# Changing a nanobody against a Dietzia PD-(D/E)XK nuclease family protein

The target was a PD-(D/E)XK nuclease family protein from unclassified Dietzia.

Target sequence: ALGLGGGFGGTRTPEAVEEMVAVARTALTSEPVRRAAARPHWAELPVAGTLATADGTPVAVDGVVDLVVDEPDGSLSVIDYKTDVAVTSGTVDEYLIQLCAYAELLATTTGRTVSRVELVFCRGNRATVIGRDLS

Starting nanobody, numbered sequentially along the chain: QVQLQESGGGLVQPGGSLRLSCAASGSSISGYVLGWYRQDPGKGRELVALIMITGMKIYAGSVKGRFTISRDNAKNTVYLEMSSLKPEDTAVYYCNARLRLSPGEIENFWGQGTQVTVSS

Predicted complex (target, then binder):
Amino acid sequence: ALGLGGGFGGTRTPEAVEEMVAVARTALTSEPVRRAAARPHWAELPVAGTLATADGTPVAVDGVVDLVVDEPDGSLSVIDYKTDVAVTSGTVDEYLIQLCAYAELLATTTGRTVSRVELVFCRGNRATVIGRDLS
Amino acid sequence: QVQLQESGGGLVQPGGSLRLSCAASGSSISGYVLGWYRQDPGKGRELVALIMITGMKIYAGSVKGRFTISRDNAKNTVYLEMSSLKPEDTAVYYCNARLRLSPGEIENFWGQGTQVTVSS
Repeated sequence: ALGLGGGFGGTRTPEAVEEMVAVARTALTSEPVRRAAARPHWAELPVAGTLATADGTPVAVDGVVDLVVDEPDGSLSVIDYKTDVAVTSGTVDEYLIQLCAYAELLATTTGRTVSRVELVFCRGNRATVIGRDLS
Repeated sequence: QVQLQESGGGLVQPGGSLRLSCAASGSSISGYVLGWYRQDPGKGRELVALIMITGMKIYAGSVKGRFTISRDNAKNTVYLEMSSLKPEDTAVYYCNARLRLSPGEIENFWGQGTQVTVSS
């Protein structure tokens, strides 16, 4: 199952539950998630470790990747869904940077190339997909 | 805290090239994710390129293959090499440095911007 966090705690109203279901349906029907479902993949994959700067100083990275997909060319791709956030240039950039750090750790630990990252912003019944090839 | 100063903007004809530089002072950039952004009048700031602390590079689709971001940590400087420039590349270009302090806490530092104008 996809790890779509709505951020809701405690008792839910019928409207809040309906919105959560709509967001989950939106994510599940988006092109990146549909592609992932047809491929070998991992969900909610923990990544933790250190990345070295050019000066050799270690920087700790710790997180969970929503979806990692085993692509036909032998590379991996990484998909992350965001709910309950506005799609702004600042928000997109912050999530891209985080996801790229996770992708780099994944590449280091598995010895495999991560070729692409994708953000899927889900709001109501609409998904905005922002993808970037990694080099 | 880091301070950023862009240079290298100017007027250039379509198909031309420019090299933007962003000199940093106050802190080493080695721990920072560095980027170039641009802004058209009346629009929001758009990501052009990022370079991660490891050197991994990310480009907007509109500039991939034409622009190259690089960092020289020894000179505390980040660069944007722009080639095959088009009129739609006209914008104020901003240098950005980002430092993650803790989960969910990120500091952003911006330069003042440098104008790039691509016109006949």

All structures and binding effects here are model predictions, and experiments might show something different.

## Ile53 to Phe

The predicted binding outlook for Ile53 to Phe, in CDR2, was positive. Isoleucine had rested against the target's strand residues Thr53 and Val59. Phenylalanine kept those contacts, reached target Leu51 and formed a backbone hydrogen bond with target Ala54. The larger ring probably covered this mostly nonpolar patch more fully. This variant became the working design.

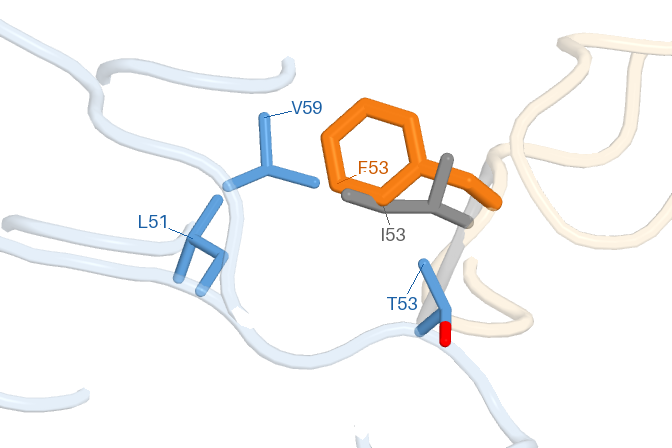
Ile53 to Phe, with the old side chain in gray, the new one in orange, and target Leu51, Thr53 and Val59 in blue. Each close-up shows one of several predicted models, with close polar atoms joined by dashes; some don't hold up in repeat predictions, and the text doesn't count them.

## Met52 to Phe and Met56 to Ile

The CDR2 variant combining Met52 to Phe and Met56 to Ile was predicted to perform far worse than the working design. Met52 had lain against the target helix at Ile97, Cys100 and Ala101, and Met56 against target Cys100, Glu104 and Leu134. The variant could not be placed reliably on the target. Flexible methionines may fit where a ring or branched side chain cannot, though neither change could be blamed alone.

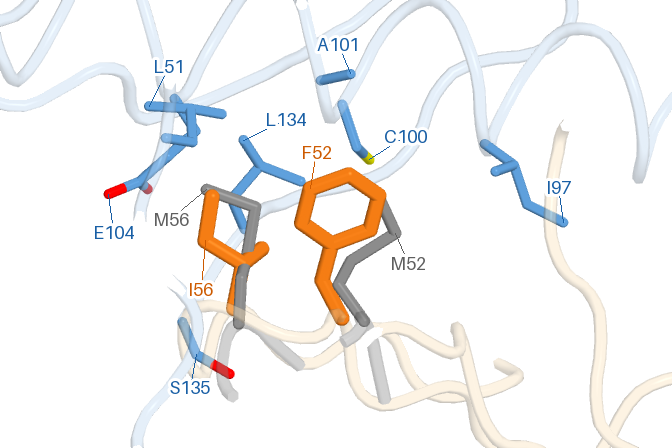
Met52 to Phe and Met56 to Ile, with target residues including Ile97, Cys100, Ala101, Glu104 and Leu134.

## Arg98 to Glu

Once Arg98 to Glu was in CDR3, predicted affinity was lower. Arginine had formed salt bridges with the target helix's Asp93 and Glu94, whereas glutamate left the binding arrangement uncertain. Placing a negative charge beside this acidic patch probably turned attraction into repulsion, and Arg98 stayed.

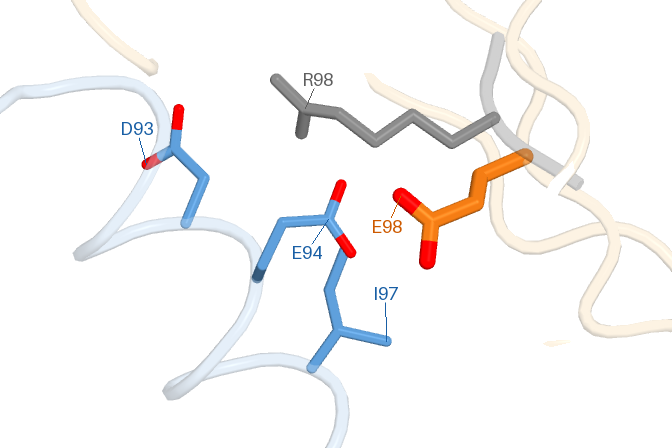
Arg98 to Glu, with target Asp93, Glu94 and Ile97.

## Thr54 to Leu

For Thr54 to Leu in CDR2, the computed outlook was strongly positive. Both residues touched target Leu51 and Glu104, and leucine hydrogen-bonded to Glu104 through its backbone. The backbones of binder Phe53 and Gly55 now bonded to that glutamate too, and binder Met52 settled against it, although Phe53 let go of target Thr53 and Ala54.

A larger nonpolar side chain may have suited Leu51 while helping the loop turn its backbone amides toward Glu104. The change was carried forward.

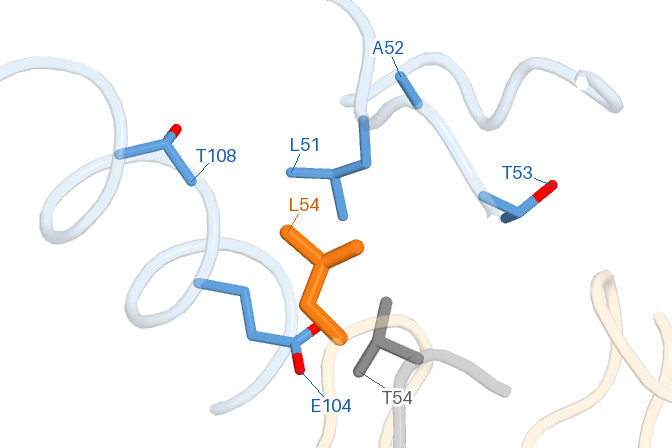
Thr54 to Leu, with target Leu51, Ala52, Thr53, Glu104 and Thr108.

## Ile58 to Val and Ile106 to Ser

The variant with Ile58 to Val in CDR2 and Ile106 to Ser in CDR3 was predicted to outperform the working design. Valine kept isoleucine's contact with target Arg132 but lost target Leu96. Ile106 had only grazed target Glu94, whereas serine hydrogen-bonded to it through both side chain and backbone. A hydroxyl plausibly suited that acidic neighbor better, but the effects of the changes could not be separated. Both entered the working design.

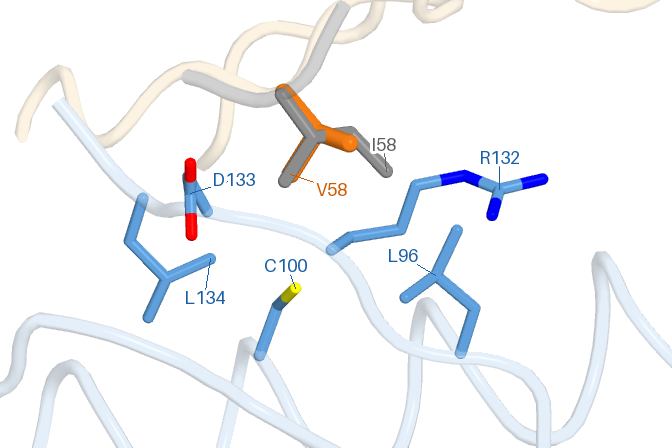
Ile58 to Val, with target Leu96, Cys100, Arg132, Asp133 and Leu134.

## Ser30 to Gly and Phe53 to Thr

With Ser30 to Gly in CDR1 and Phe53 to Thr in CDR2, modelled affinity fell. Serine's hydrogen bond to target Asp55 gave way to a glycine backbone bond to target Thr53. The new threonine hydrogen-bonded to target Glu104 but lacked the ring's contacts with target Leu51 and Val59. Lost nonpolar packing was a plausible cause, though this pair alone could not establish it.

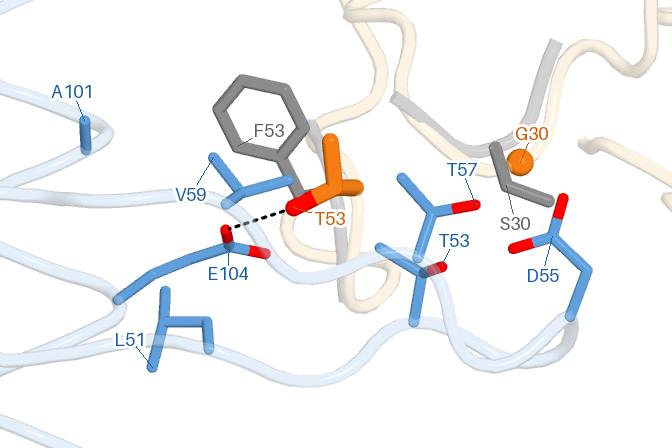
Ser30 to Gly and Phe53 to Thr, with target residues including Leu51, Thr53, Asp55, Val59 and Glu104.

## Glu105 to Ser

Glu105 to Ser, in CDR3, had a neutral predicted outlook. Glutamate had made only glancing contact with target Glu94, and serine formed a backbone hydrogen bond to it. Neither that bond nor removing a negative charge near the acidic patch brought a clear benefit, so the working design kept Glu105.

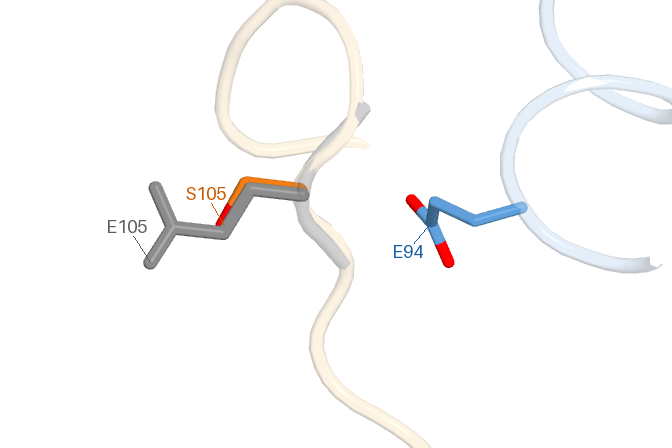
Glu105 to Ser, with target Glu94.

## Leu54 to Thr

The Leu54 to Thr variant performed far worse than the working design in the predictions. Threonine still touched target Leu51 and hydrogen-bonded to target Glu104, but that glutamate lost its contact with binder Met52 and its bond to the binder's Phe53 backbone. Binder Ser28 also lost a hydrogen bond to target Asp55. The reversal supported the idea that leucine helped position its neighbors, and Leu54 stayed.

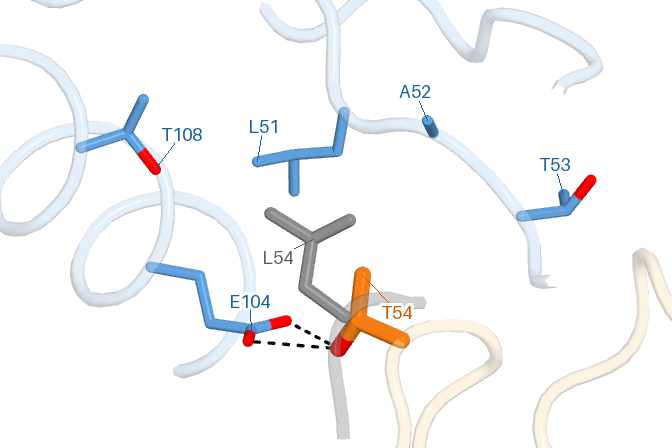
Leu54 to Thr, with target Leu51, Ala52, Thr53, Glu104 and Thr108.

## Ser30 to Gly

With Ser30 to Gly alone, expected affinity was essentially unchanged. Glycine's backbone took over from serine in hydrogen-bonding to Asp55, in a target loop. This pointed to Phe53 to Thr as the likely cause of the earlier pair's decline. The working design retained Ser30.

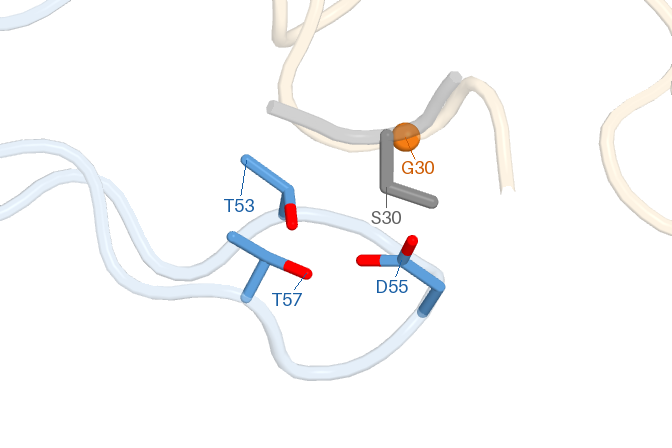
Ser30 to Gly, with target Thr53, Asp55 and Thr57.

## Lys57 to Ser

The computed outlook for Lys57 to Ser, in CDR2, was neutral. Both residues hydrogen-bonded to target Ser135, backbone to backbone. Such a bond needs no particular side chain, which probably explained why lysine's length and charge were dispensable. The change was not kept.

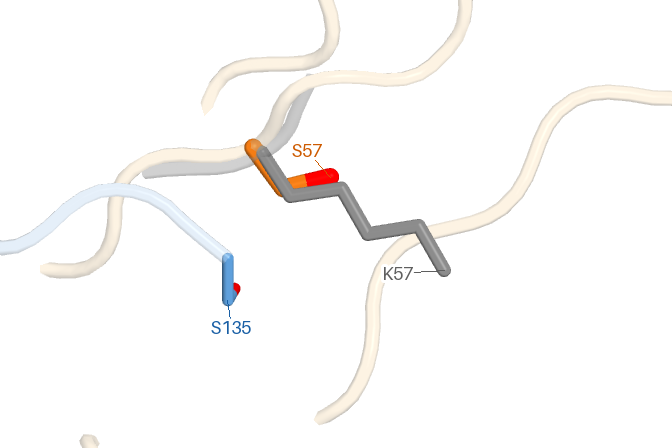
Lys57 to Ser, with target Ser135.

## Leu54 to Ile

The Leu54 to Ile variant was predicted to perform on par with the working design. Isoleucine preserved the packing against target Leu51 and Glu104, along with the backbone bond to Glu104. Because isoleucine branches near the backbone just as threonine does, threonine's shortcoming was more likely its polarity or smaller size than its branching. Leucine remained in place.

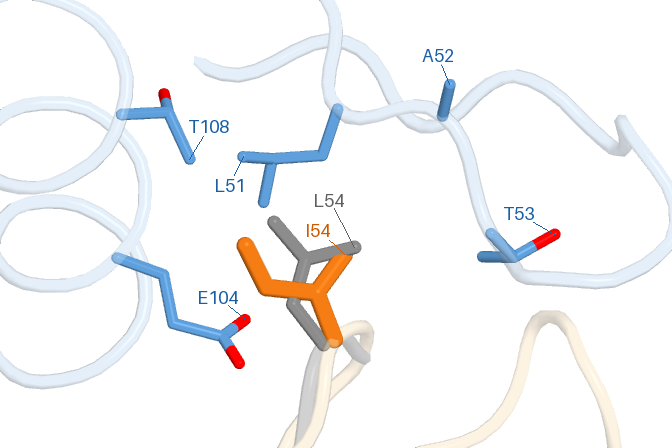
Leu54 to Ile, with target Leu51, Ala52, Thr53, Glu104 and Thr108.

## Lys57 to Arg

Once Lys57 to Arg was in the sequence, predicted affinity stayed about the same. The backbone bond to target Ser135 persisted, and arginine's bulkier charged group found no new partner. Again the main chain seemed to be what mattered, and Lys57 was retained.

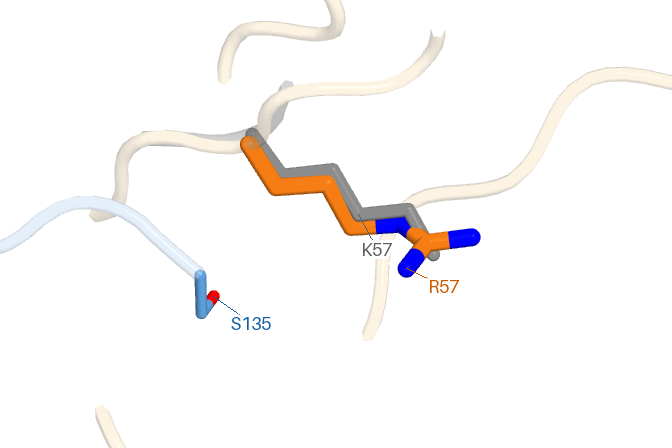
Lys57 to Arg, with target Ser135.

## Met52 to Ser and Lys57 to Thr

Together, Met52 to Ser and Lys57 to Thr had a strongly negative predicted outlook. Ser52 touched and hydrogen-bonded to target Glu104 but gave up methionine's contacts with target Cys100 and Ala101. Thr57 kept the backbone bond to target Ser135 and added a side-chain bond. Farther away, binder Ser28 and Ser106 lost hydrogen bonds to target Asp55 and Glu94, respectively.

Since position 57 had tolerated other changes, lost packing at position 52 was the likelier cause, although neither change was tested alone. Both were dropped.

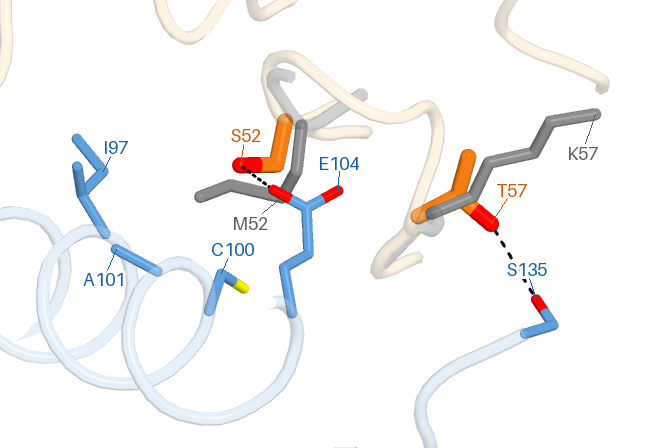
Met52 to Ser and Lys57 to Thr, with target Ile97, Cys100, Ala101, Glu104 and Ser135.

## Val33 to Tyr and Pro103 to Lys

The variant pairing Val33 to Tyr in CDR1 with Pro103 to Lys in CDR3 was predicted to fare far worse than the working design. Tyrosine lay against target Ile97, as valine had. Proline had brushed target Gln98, while lysine found no lasting partner. These contacts did not explain so large a decline. Crowding by tyrosine or a looser loop without proline were both possible, and neither change was kept.

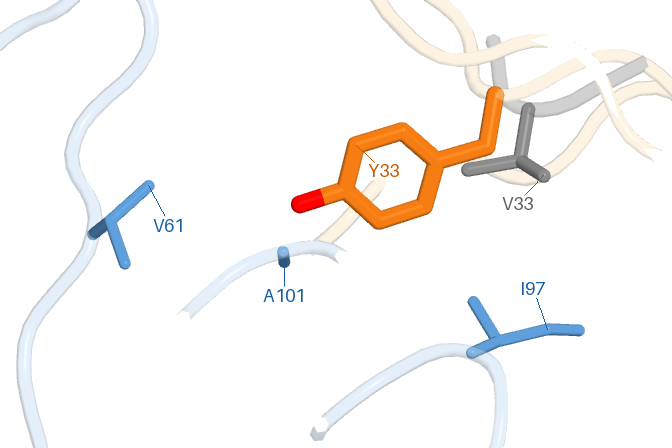
Val33 to Tyr, with target Val61, Ile97 and Ala101.

## Gly104 to Tyr

With Gly104 to Tyr in CDR3, computed affinity was about the same. Glycine had skimmed target Glu94 and Gln98, and tyrosine made no consistent contact. The ring apparently had no target surface to cover, and the working design kept glycine.

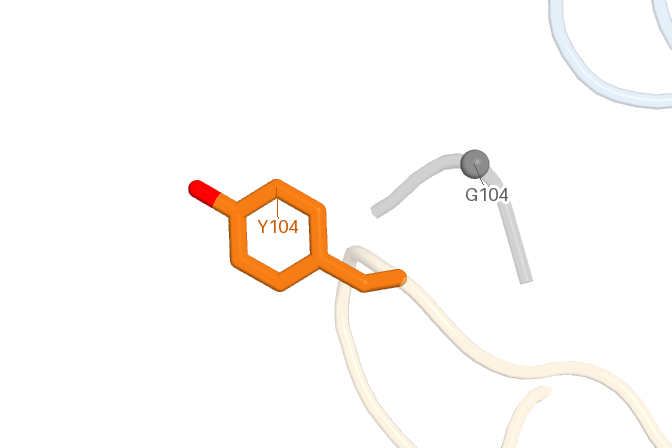
Gly104 to Tyr, with the old binder overlaid on the new pose and no target residue near enough to draw.

## Tyr59 to Trp

The predicted outlook for Tyr59 to Trp, in CDR2, was negative. Tyrosine had lightly touched target Arg132 and Ser135. Tryptophan rested against Ser135 and binder Val58 gained contact with target Leu134, but binder Met52 lost contact with target Glu104. The larger ring may have shifted CDR2 at the expense of its fit on the helix. Tyr59 stayed.

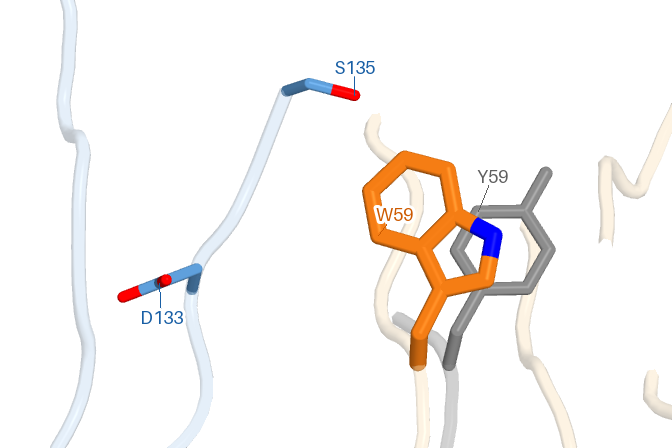
Tyr59 to Trp, with target Asp133 and Ser135.

## The final design

The best design carried Ile53 to Phe, Thr54 to Leu, Ile58 to Val and Ile106 to Ser. It was predicted to bind far better than the starting nanobody, with a confidently modelled interface.

Final sequence: QVQLQESGGGLVQPGGSLRLSCAASGSSISGYVLGWYRQDPGKGRELVALIMFLGMKVYAGSVKGRFTISRDNAKNTVYLEMSSLKPEDTAVYYCNARLRLSPGESENFWGQGTQVTVSS

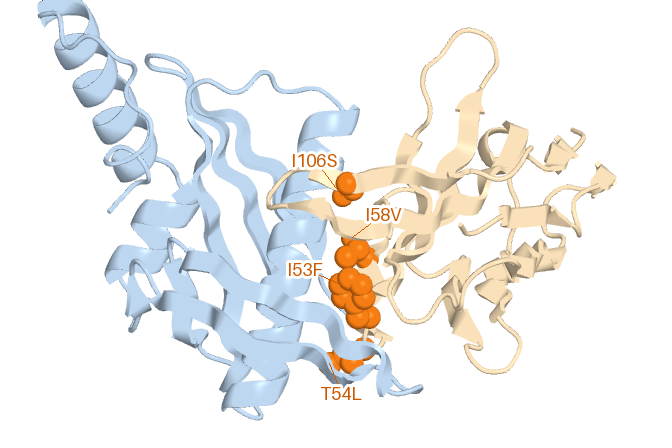
The final complex, with the target in pale blue, the binder in pale orange and side chains that differ from the start as orange spheres.

## What this target wants from a binder

The predictions favored a CDR2 with substantial nonpolar side chains and a backbone that hydrogen-bonded to target Glu104 along binder positions 53 to 56. That meant Phe53 against target Leu51 and Val59, leucine or isoleucine at 54, and Met52 and Met56 along the target helix. Nearby, binder Val33 and Leu50 covered target Ile97.

Acidic parts of the target were met by positive or polar binder residues: Arg98 and Ser106 at target Glu94, Lys64 at target Asp133, and Ser28 and Ser30 at target Asp55. Ser106 was favored together with binder Val58, which rested on target Arg132. Binder positions 30, 57, 104 and 105 tolerated the single changes tried, without gain.

The predictions argued against a negative charge at binder position 98, threonine at 54 and probably 53, and tryptophan at 59. Replacing the CDR2 methionines, enlarging Val33 or removing Pro103 also looked risky, though that evidence came only from paired changes. Overall, the predictions favored keeping the nonpolar packing at positions 52 to 54 over trading it for side-chain hydrogen bonds.